# Designing a minibinder against a Streptomyces STAS domain

The target, a STAS domain-containing protein from an unclassified Streptomyces: MNVTVERHSASATLTPHGDIGFADLDQLRARVDQLPSDVTELVWDLHAVPFMDIAGLHLLGVSSPRLHVSVTNLPSQPLHLLRLAGELFPHMGWEQHLPDSSAPRAA

The starting binder, 69 residues long: MERFREIEARFGSEEKRRIYRKLIKIQRRVNRRRLRRKLEEGESIEEVIELIEENDDFAFELLLEFAQQ

Co-folded model of the target and the binder:
């Protein structure tokens, strides 16, 4: 899969293109590991990810003491998955990525 | 797929089990989409089935981990 990386000061935005599943996790984690050490914020821009499965939750649920992780531009299916997972497993913290981070043009 | 039903039984409320079933329905839909796309791209059915099974194996282990709290 193709992953676009854009950096703005201490913030890096990773934009995966295509569906996210288990086979994609190693590549995506490697891209995160390659971020310069002075990056402190990671933004997953998911506008080009029309479908994500449960394996994709692992990507979003991985915490790092060095990185503040957020998600933006959630398409409807990944958003729905995240809402269900946040409701079912509230201790995992997925709800922090919900509505305000994906702020649609029309509420 | 029967493995996901085993996890469902671990939830103590029907509300949580209903939400869980919706989650698994999403997983199945994404698997069908992946299968369709890979076959249209000319990949072998055996390779695609193996990929889907690996994906579900990982999802199962994650759900077990999430449910242990």
């Amino acid at each position: 899969m193709n992953v676009t990386v854009e950096r703005h000061s201490a913030s890096a935005t990773l934009t995966p293109h295509g569906d996210i599943g288990f086979a994609d996790l190693d590549q995506l984690r490697a891209r995160v590991d390659q971020l310069p050490s002075d990056v402190t914020e990671l933004v997953w821009d998911l506008h080009a990810v029309p479908f994500m499965d449960i394996a994709g939750l692992h990507l979003l649920g991985v915490s790092s003491p060095r990185l503040h992780v957020s998600v933006t531009n959630l398409p409807s299916q990944p958003l729905h998955l995240l809402r269900l997972a946040g409701e079912l497993f509230p201790h995992m913290g997925w709800e922090q990525h919900l509505p305000d981070s994906s702020a649609p043009r029309a509420a | 797929m029967e493995r996901f039903r085993e996890i469902e039984a671990r939830f103590g409320s029907e509300e949580k089990r209903r939400i869980y079933r919706k989650l698994i329905k999403i997983q199945r839909r994404v698997n069908r989409r992946r299968l369709r796309r890979k076959l249209e791209e000319g990949e072998s059915i055996e390779e695609v089935i193996e990929l889907i099974e690996e994906n579900d194996d990982f999802a199962f282990e994650l759900l077990l981990e999430f449910a242990q709290q």

The site was largely hydrophobic. Target I54, L81, L84, L88, F89, M92 and W94 supplied much of its surface, with F22 and F51 and the acidic D19 and D53 also within reach. The binder faced it with helices 2 and 3.

Nothing was tested at the bench, so every structure and every effect on binding here is a model's prediction. Each candidate was built on, and compared with, the current lead, initially the starting binder. Substitutions always refer to the binder.

## K16F and L23Y

The predicted effect of K16F and L23Y on binding was strongly detrimental. Binder K16 had rested on target L88, and binder L23 on target I54 and L81. The candidate could not be placed reliably, so crowding by the new rings remained only a possibility.

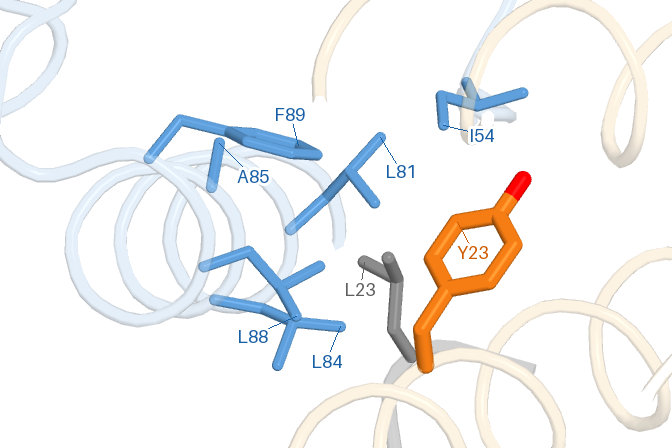
L23Y beside target I54, L81 and L88, with the old side chain gray, the new one orange and target residues blue. Dashes in these pictures mark polar contacts in a single prediction; only those that persist from model to model count as bonds in the text.

## R34K and L51I

R34K and L51I on the target: a probable wash, by prediction. Lysine kept arginine's positive charge and its salt bridge to target D53. Binder L51 had only grazed target A23, and isoleucine made no lasting contact, so little changed.

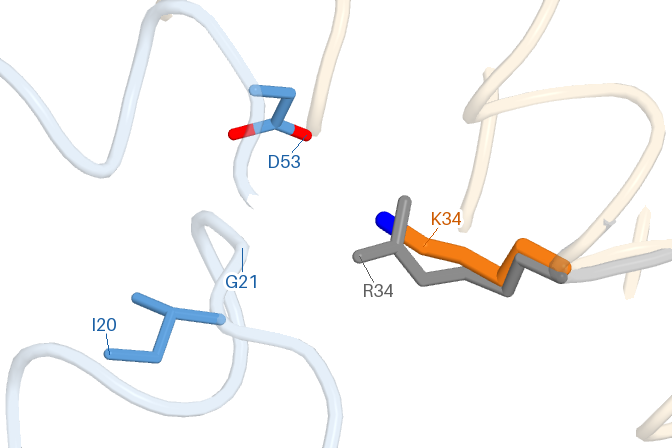
R34K near target I20, G21 and D53.

## R34M and F58M

R34M and F58M versus the current lead: predicted to be equivalent. Binder M34 traded the salt bridge for packing on target D19, I20 and G21. Binder F58 had covered target F22, L25, A55 and H58, whereas methionine reached only F22. New contacts elsewhere, including a hydrogen bond from binder Q27 to target D53, may have compensated.

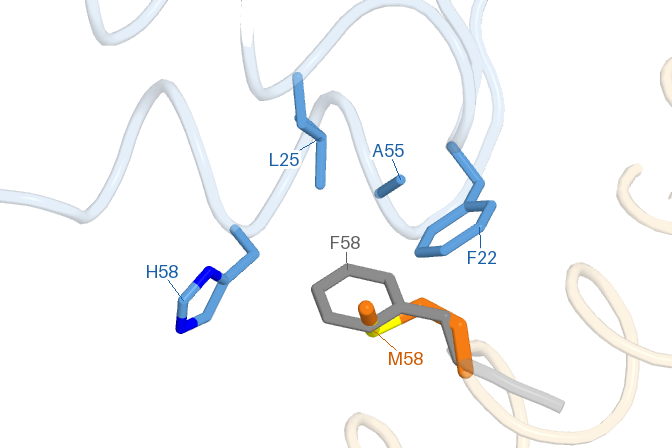
F58M with target F22, L25, A55 and H58.

## K22F and Q27L

Next came K22F and Q27L, which were predicted to hurt binding badly. Binder K22 had lain against target L84, while binder Q27 had hydrogen-bonded to the backbone of target I54. Leucine cannot make that bond, a plausible cost, but no trustworthy pose emerged to separate the two substitutions.

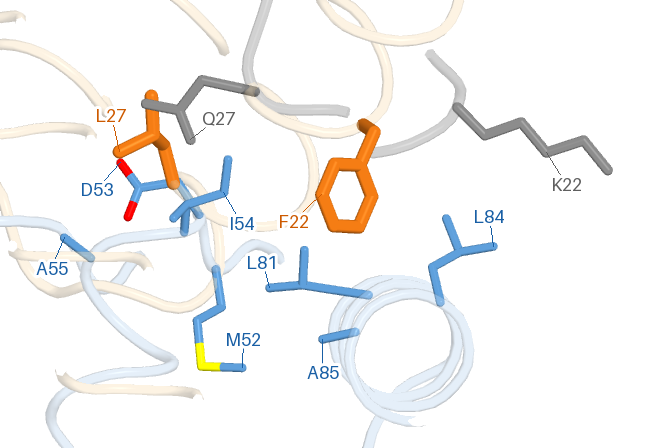
K22F and Q27L laid onto the earlier design's pose, near target D53, I54 and L84.

## L51F and A59V

L51F and A59V left an equally good binder in the model. Binder F51 settled against target A23, and binder V59 touched target I54 as alanine had. Helix 2 meanwhile gained a hydrogen bond but lost some packing, and the added bulk brought no net benefit.

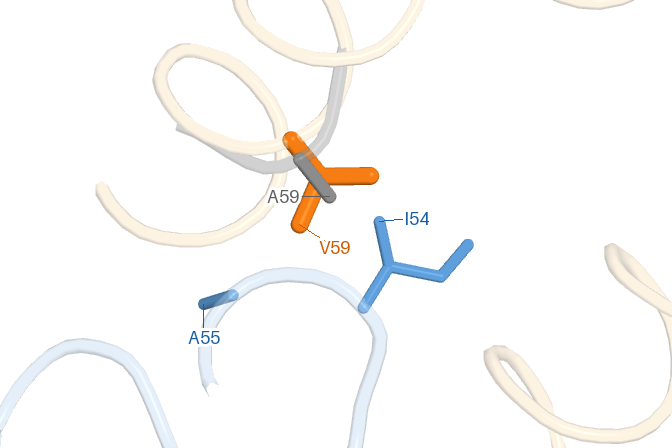
A59V beside target I54 and A55.

## F58H and F66W

The computed effect of F58H and F66W was neutral. Binder F66 had contacted target F89, M92 and W94. The larger tryptophan also reached target I54, L57 and H58, and its backbone hydrogen-bonded to target H91. Histidine at binder position 58 kept only target F22, so a gain and a loss may have cancelled.

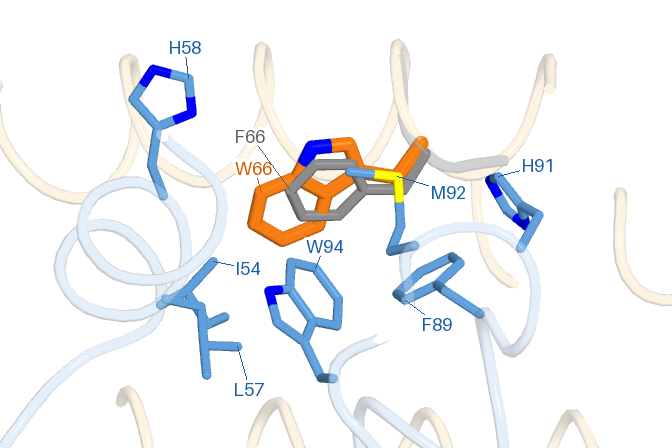
F66W among target I54, L57, H58, F89, H91, M92 and W94.

## E54R and F66W

E54R and F66W on the target: a predicted improvement. Tryptophan made the same expanded contacts, this time with binder F58 intact. Binder R54 leaned on target F22 as glutamate had. Fuller hydrophobic packing was a likely explanation, although the charge reversal could also have contributed. Both substitutions were carried forward in the new lead.

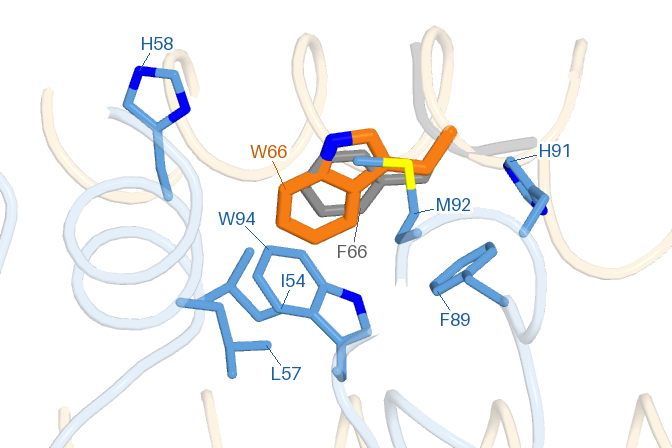
F66W with target I54, L57, H58, F89, H91, M92 and W94.

## F11V, K16Q, I19T and L23A

F11V, K16Q, I19T and L23A versus the current lead: weaker, by prediction. Binder positions 11 and 16 let go of target L88, binder T19 lost target L84 and E87, and binder A23 no longer reached target I54 or L81. The pose shifted, perhaps because these smaller side chains left the hydrophobic surface underfilled.

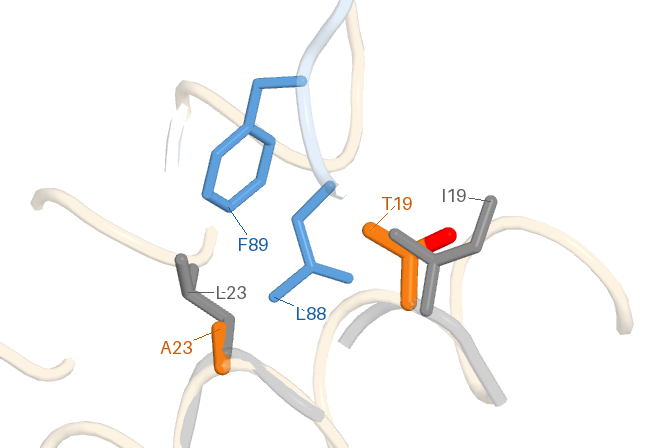
L23A and I19T near target L88 and F89, with the old binder laid onto the new pose.

## I19F, I26Y, N55Y and W66F

The set I19F, I26Y, N55Y and W66F was expected to hurt binding severely. Binder F19 kept isoleucine's partners, and binder Y26 added target Q77 and L84. However, binder Y55 lost asparagine's hydrogen bonds to target D53 and the F22 backbone, and binder F66 gave up target I54 and L57. Touching more residues in one place did not ensure a better fit overall.

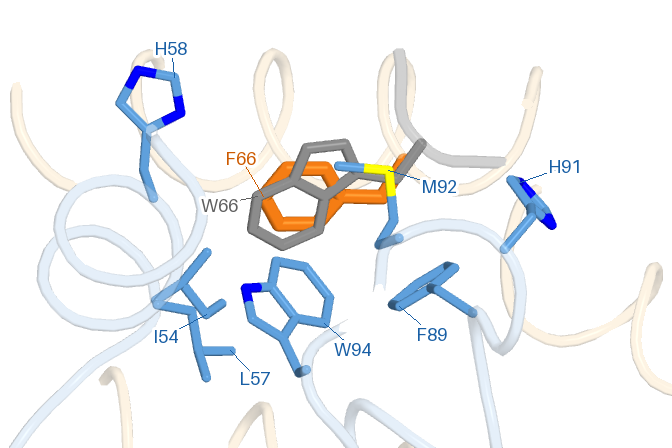
W66F among target I54, L57, H58, F89, M92 and W94.

## R34N, F58M, L62I and L63D

R34N, F58M, L62I and L63D left a much weaker predicted binder. Position 34 was marginal before and after, binder I62 kept leucine's contacts, and binder M58 lost target A55 and H58. Binder L63 had nestled against target I54 and F89, which aspartate scarcely reached. A charge beside those nonpolar residues was the chief suspect, since desolvating a carboxylate is costly.

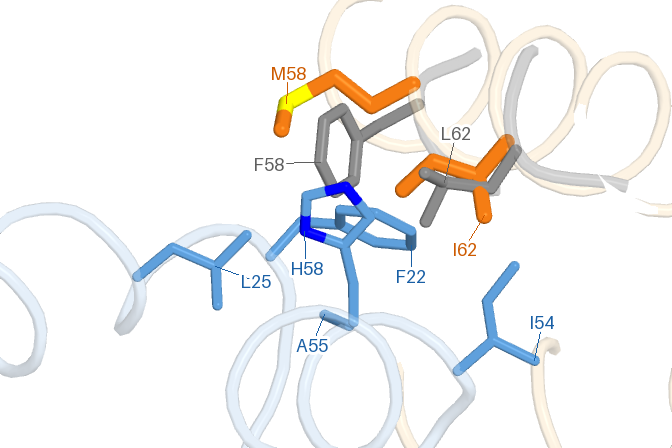
F58M and L62I facing target F22, L25, I54, A55 and H58.

## K16F, I26D, R34F and R54L

The modelled effect of K16F, I26D, R34F and R54L was detrimental. Binder F16 added target F89, binder F34 spread over the target loops around D19 and F51, and binder L54 stayed on target F22. Binder D26, though, exchanged packing on target H80 and L81 for a hydrogen bond to target Q77, and binder F11 disengaged. Those losses may have outweighed the new aromatic contacts.

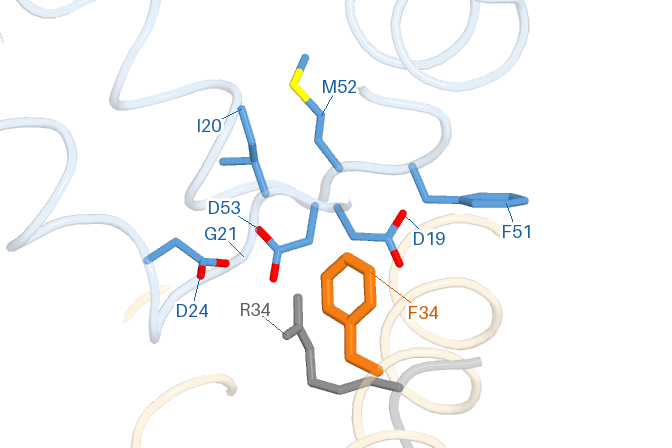
R34F near target D19, I20, G21, F51, M52 and D53.

## I26A, F58M, L62Y and Q69L

I26A, F58M, L62Y and Q69L on the target: a probable impairment in the model. Binder A26 only brushed target L81, binder M58 held just target F22, and binder Y62 traded target I54 for target A55. Binder L69 stayed on target H91. Packing thus thinned on both helices, which plausibly explained the decline.

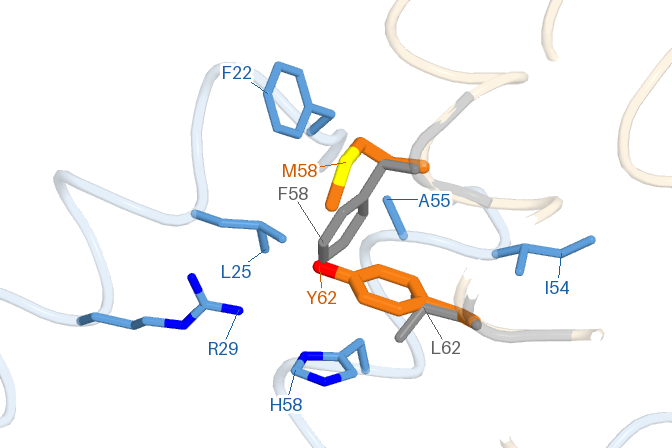
L62Y and F58M with target F22, L25, I54, A55 and H58.

## Y20F and F58H

Y20F and F58H versus the current lead: computed as equivalent. Binder F20 met target L88 without tyrosine's hydroxyl. Histidine at binder position 58 retained target F22 and A55 but lost target L25 and H58. This position seemed fairly tolerant, so it might not have been what held back the F58H and F66W pair.

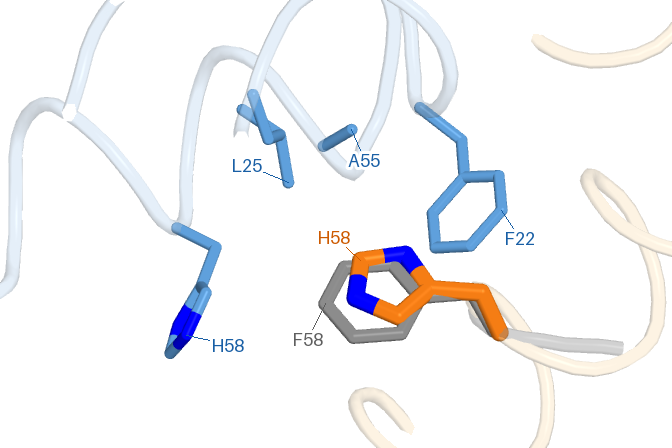
F58H beside target F22, L25, A55 and H58.

## I26L and F58H

Then came I26L and F58H, predicted to hurt binding. Binder L26 added target L84 to isoleucine's H80 and L81, while the new histidine touched only target F22. Because F58H had appeared in two neutral candidates, suspicion fell on leucine, although its contacts did not show why.

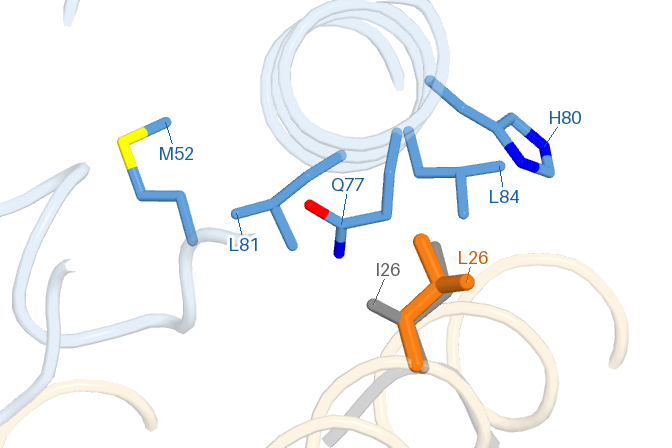
I26L near target H80, L81 and L84.

## K16L, I19K, L23M and N55A

K16L, I19K, L23M and N55A left a stronger binder, according to the model. Binder M23 kept target I54 and L81 and extended to L84, A85, L88 and F89, as suits a long, flexible nonpolar chain. Binder K19 preserved isoleucine's packing while adding a salt bridge to target E87, and binder L16 stayed on target L88. Binder A55 still touched target F22 but gave up asparagine's hydrogen bonds, which were evidently dispensable here. No substitution could be credited alone, and all four were carried into the new lead.

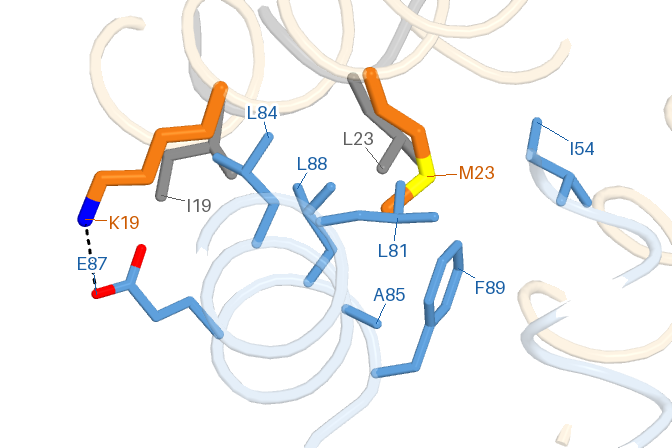
L23M and I19K with target I54, L81, L84, A85, E87, L88 and F89.

## I7L, M23L, Q27S and E50R

The predicted effect of I7L, M23L, Q27S and E50R was detrimental. Binder positions 7 and 50 had no persistent target contact either way, and binder S27 kept the bond to the backbone of target I54. Returning to leucine at position 23 lost target A85 and F89, consistent with methionine's reach being useful.

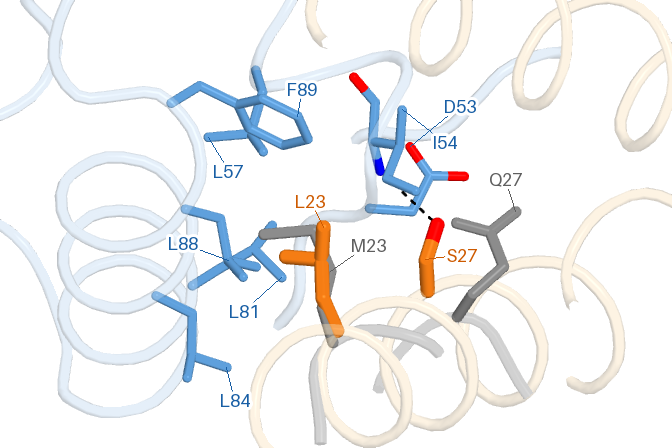
M23L and Q27S near target D53, I54, L81, L84, L88 and F89.

## R33N, A55Q, L62E and L63F

R33N, A55Q, L62E and L63F on the target: a large predicted impairment. Binder N33 lost both the salt bridge to target D19 and the contact with target F51, while binder Q55 remained on target F22. Binder E62 hydrogen-bonded to target H58 but put a charge beside target I54, which binder F63 no longer touched. Binder F11 and L16 also came off target L88, so several losses probably added up.

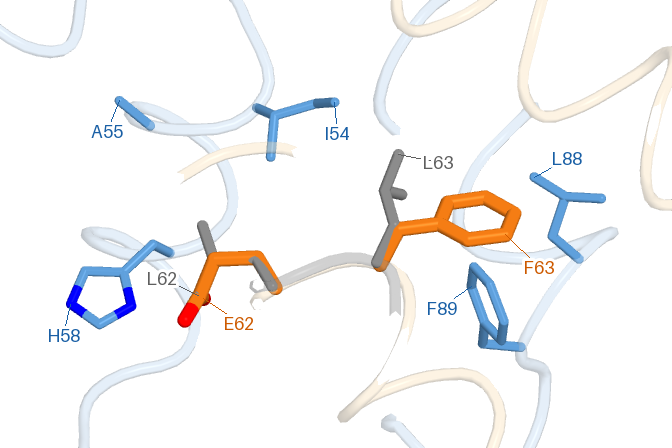
L62E and L63F facing target I54, H58, L88 and F89.

## F11Y, Y20I, Q27N and W66V

F11Y, Y20I, Q27N and W66V versus the current lead: far weaker in the prediction. Binder I20 and N27 kept their predecessors' contacts, but binder Y11 left target L88 and F89. Binder V66 lost target I54, L57, H58 and W94, suggesting that valine was too small for the space tryptophan had filled.

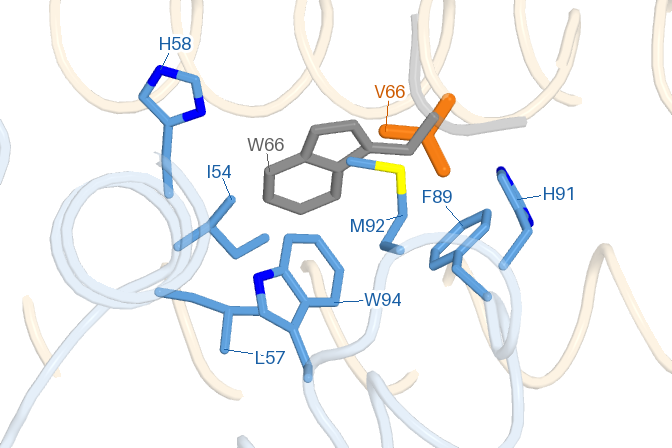
W66V among target I54, L57, H58, F89, M92 and W94.

## I26L and Q27N

The pair I26L and Q27N was computed to hurt binding. Binder L26 touched target H80 as well as L81. The shorter binder N27 kept its bond to the backbone of target I54 but lost its packing on target D53. Leucine had again accompanied a decline despite an extra contact, hinting that isoleucine's shape mattered.

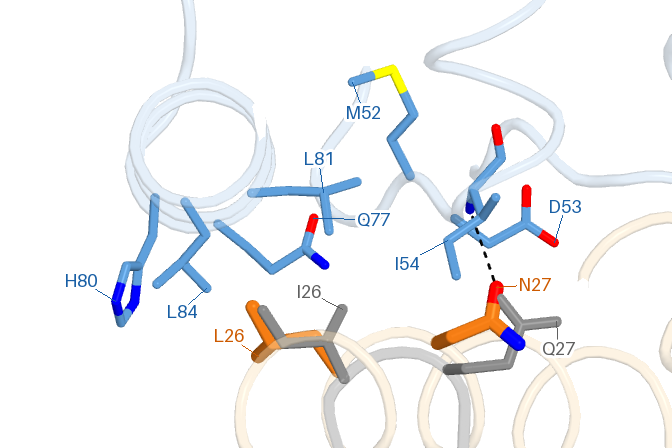
I26L and Q27N near target D53, I54, H80 and L81.

## The resulting design

The best design overall carried K16L, I19K, L23M, E54R, N55A and F66W. It was predicted to bind far better than the starting binder, with a confidently modelled interface.

Its sequence: MERFREIEARFGSEELRRKYRKMIKIQRRVNRRRLRRKLEEGESIEEVIELIERADDFAFELLLEWAQQ

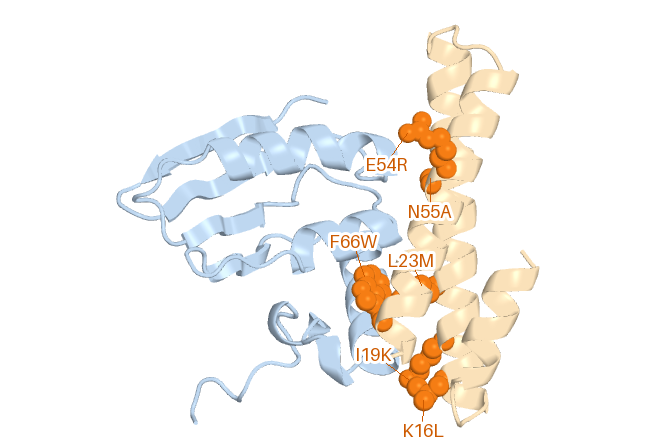
The whole final complex, with the target pale blue, the binder pale orange and side chains that differ from the start as orange spheres.

## What this target wants from a binder

The predictions favored close nonpolar packing around target I54, L81, L88 and F89. On the binder, that meant flexible methionine at 23, large tryptophan at 66, leucines at 62 and 63, isoleucine at 26 and phenylalanine at 11.

Around this core, they favored lysine at binder position 19 for target E87, arginine at 33 for target D19, and glutamine at 27 for the backbone of target I54. Binder positions 20, 34, 51, 58 and 59 tolerated some variation.

The predictions argued against acids at binder positions 26, 62 and 63, small side chains at 23 and 66, and extra aromatic bulk at 23 and 26. Since substitutions always came in groups, each of these preferences remains an inference.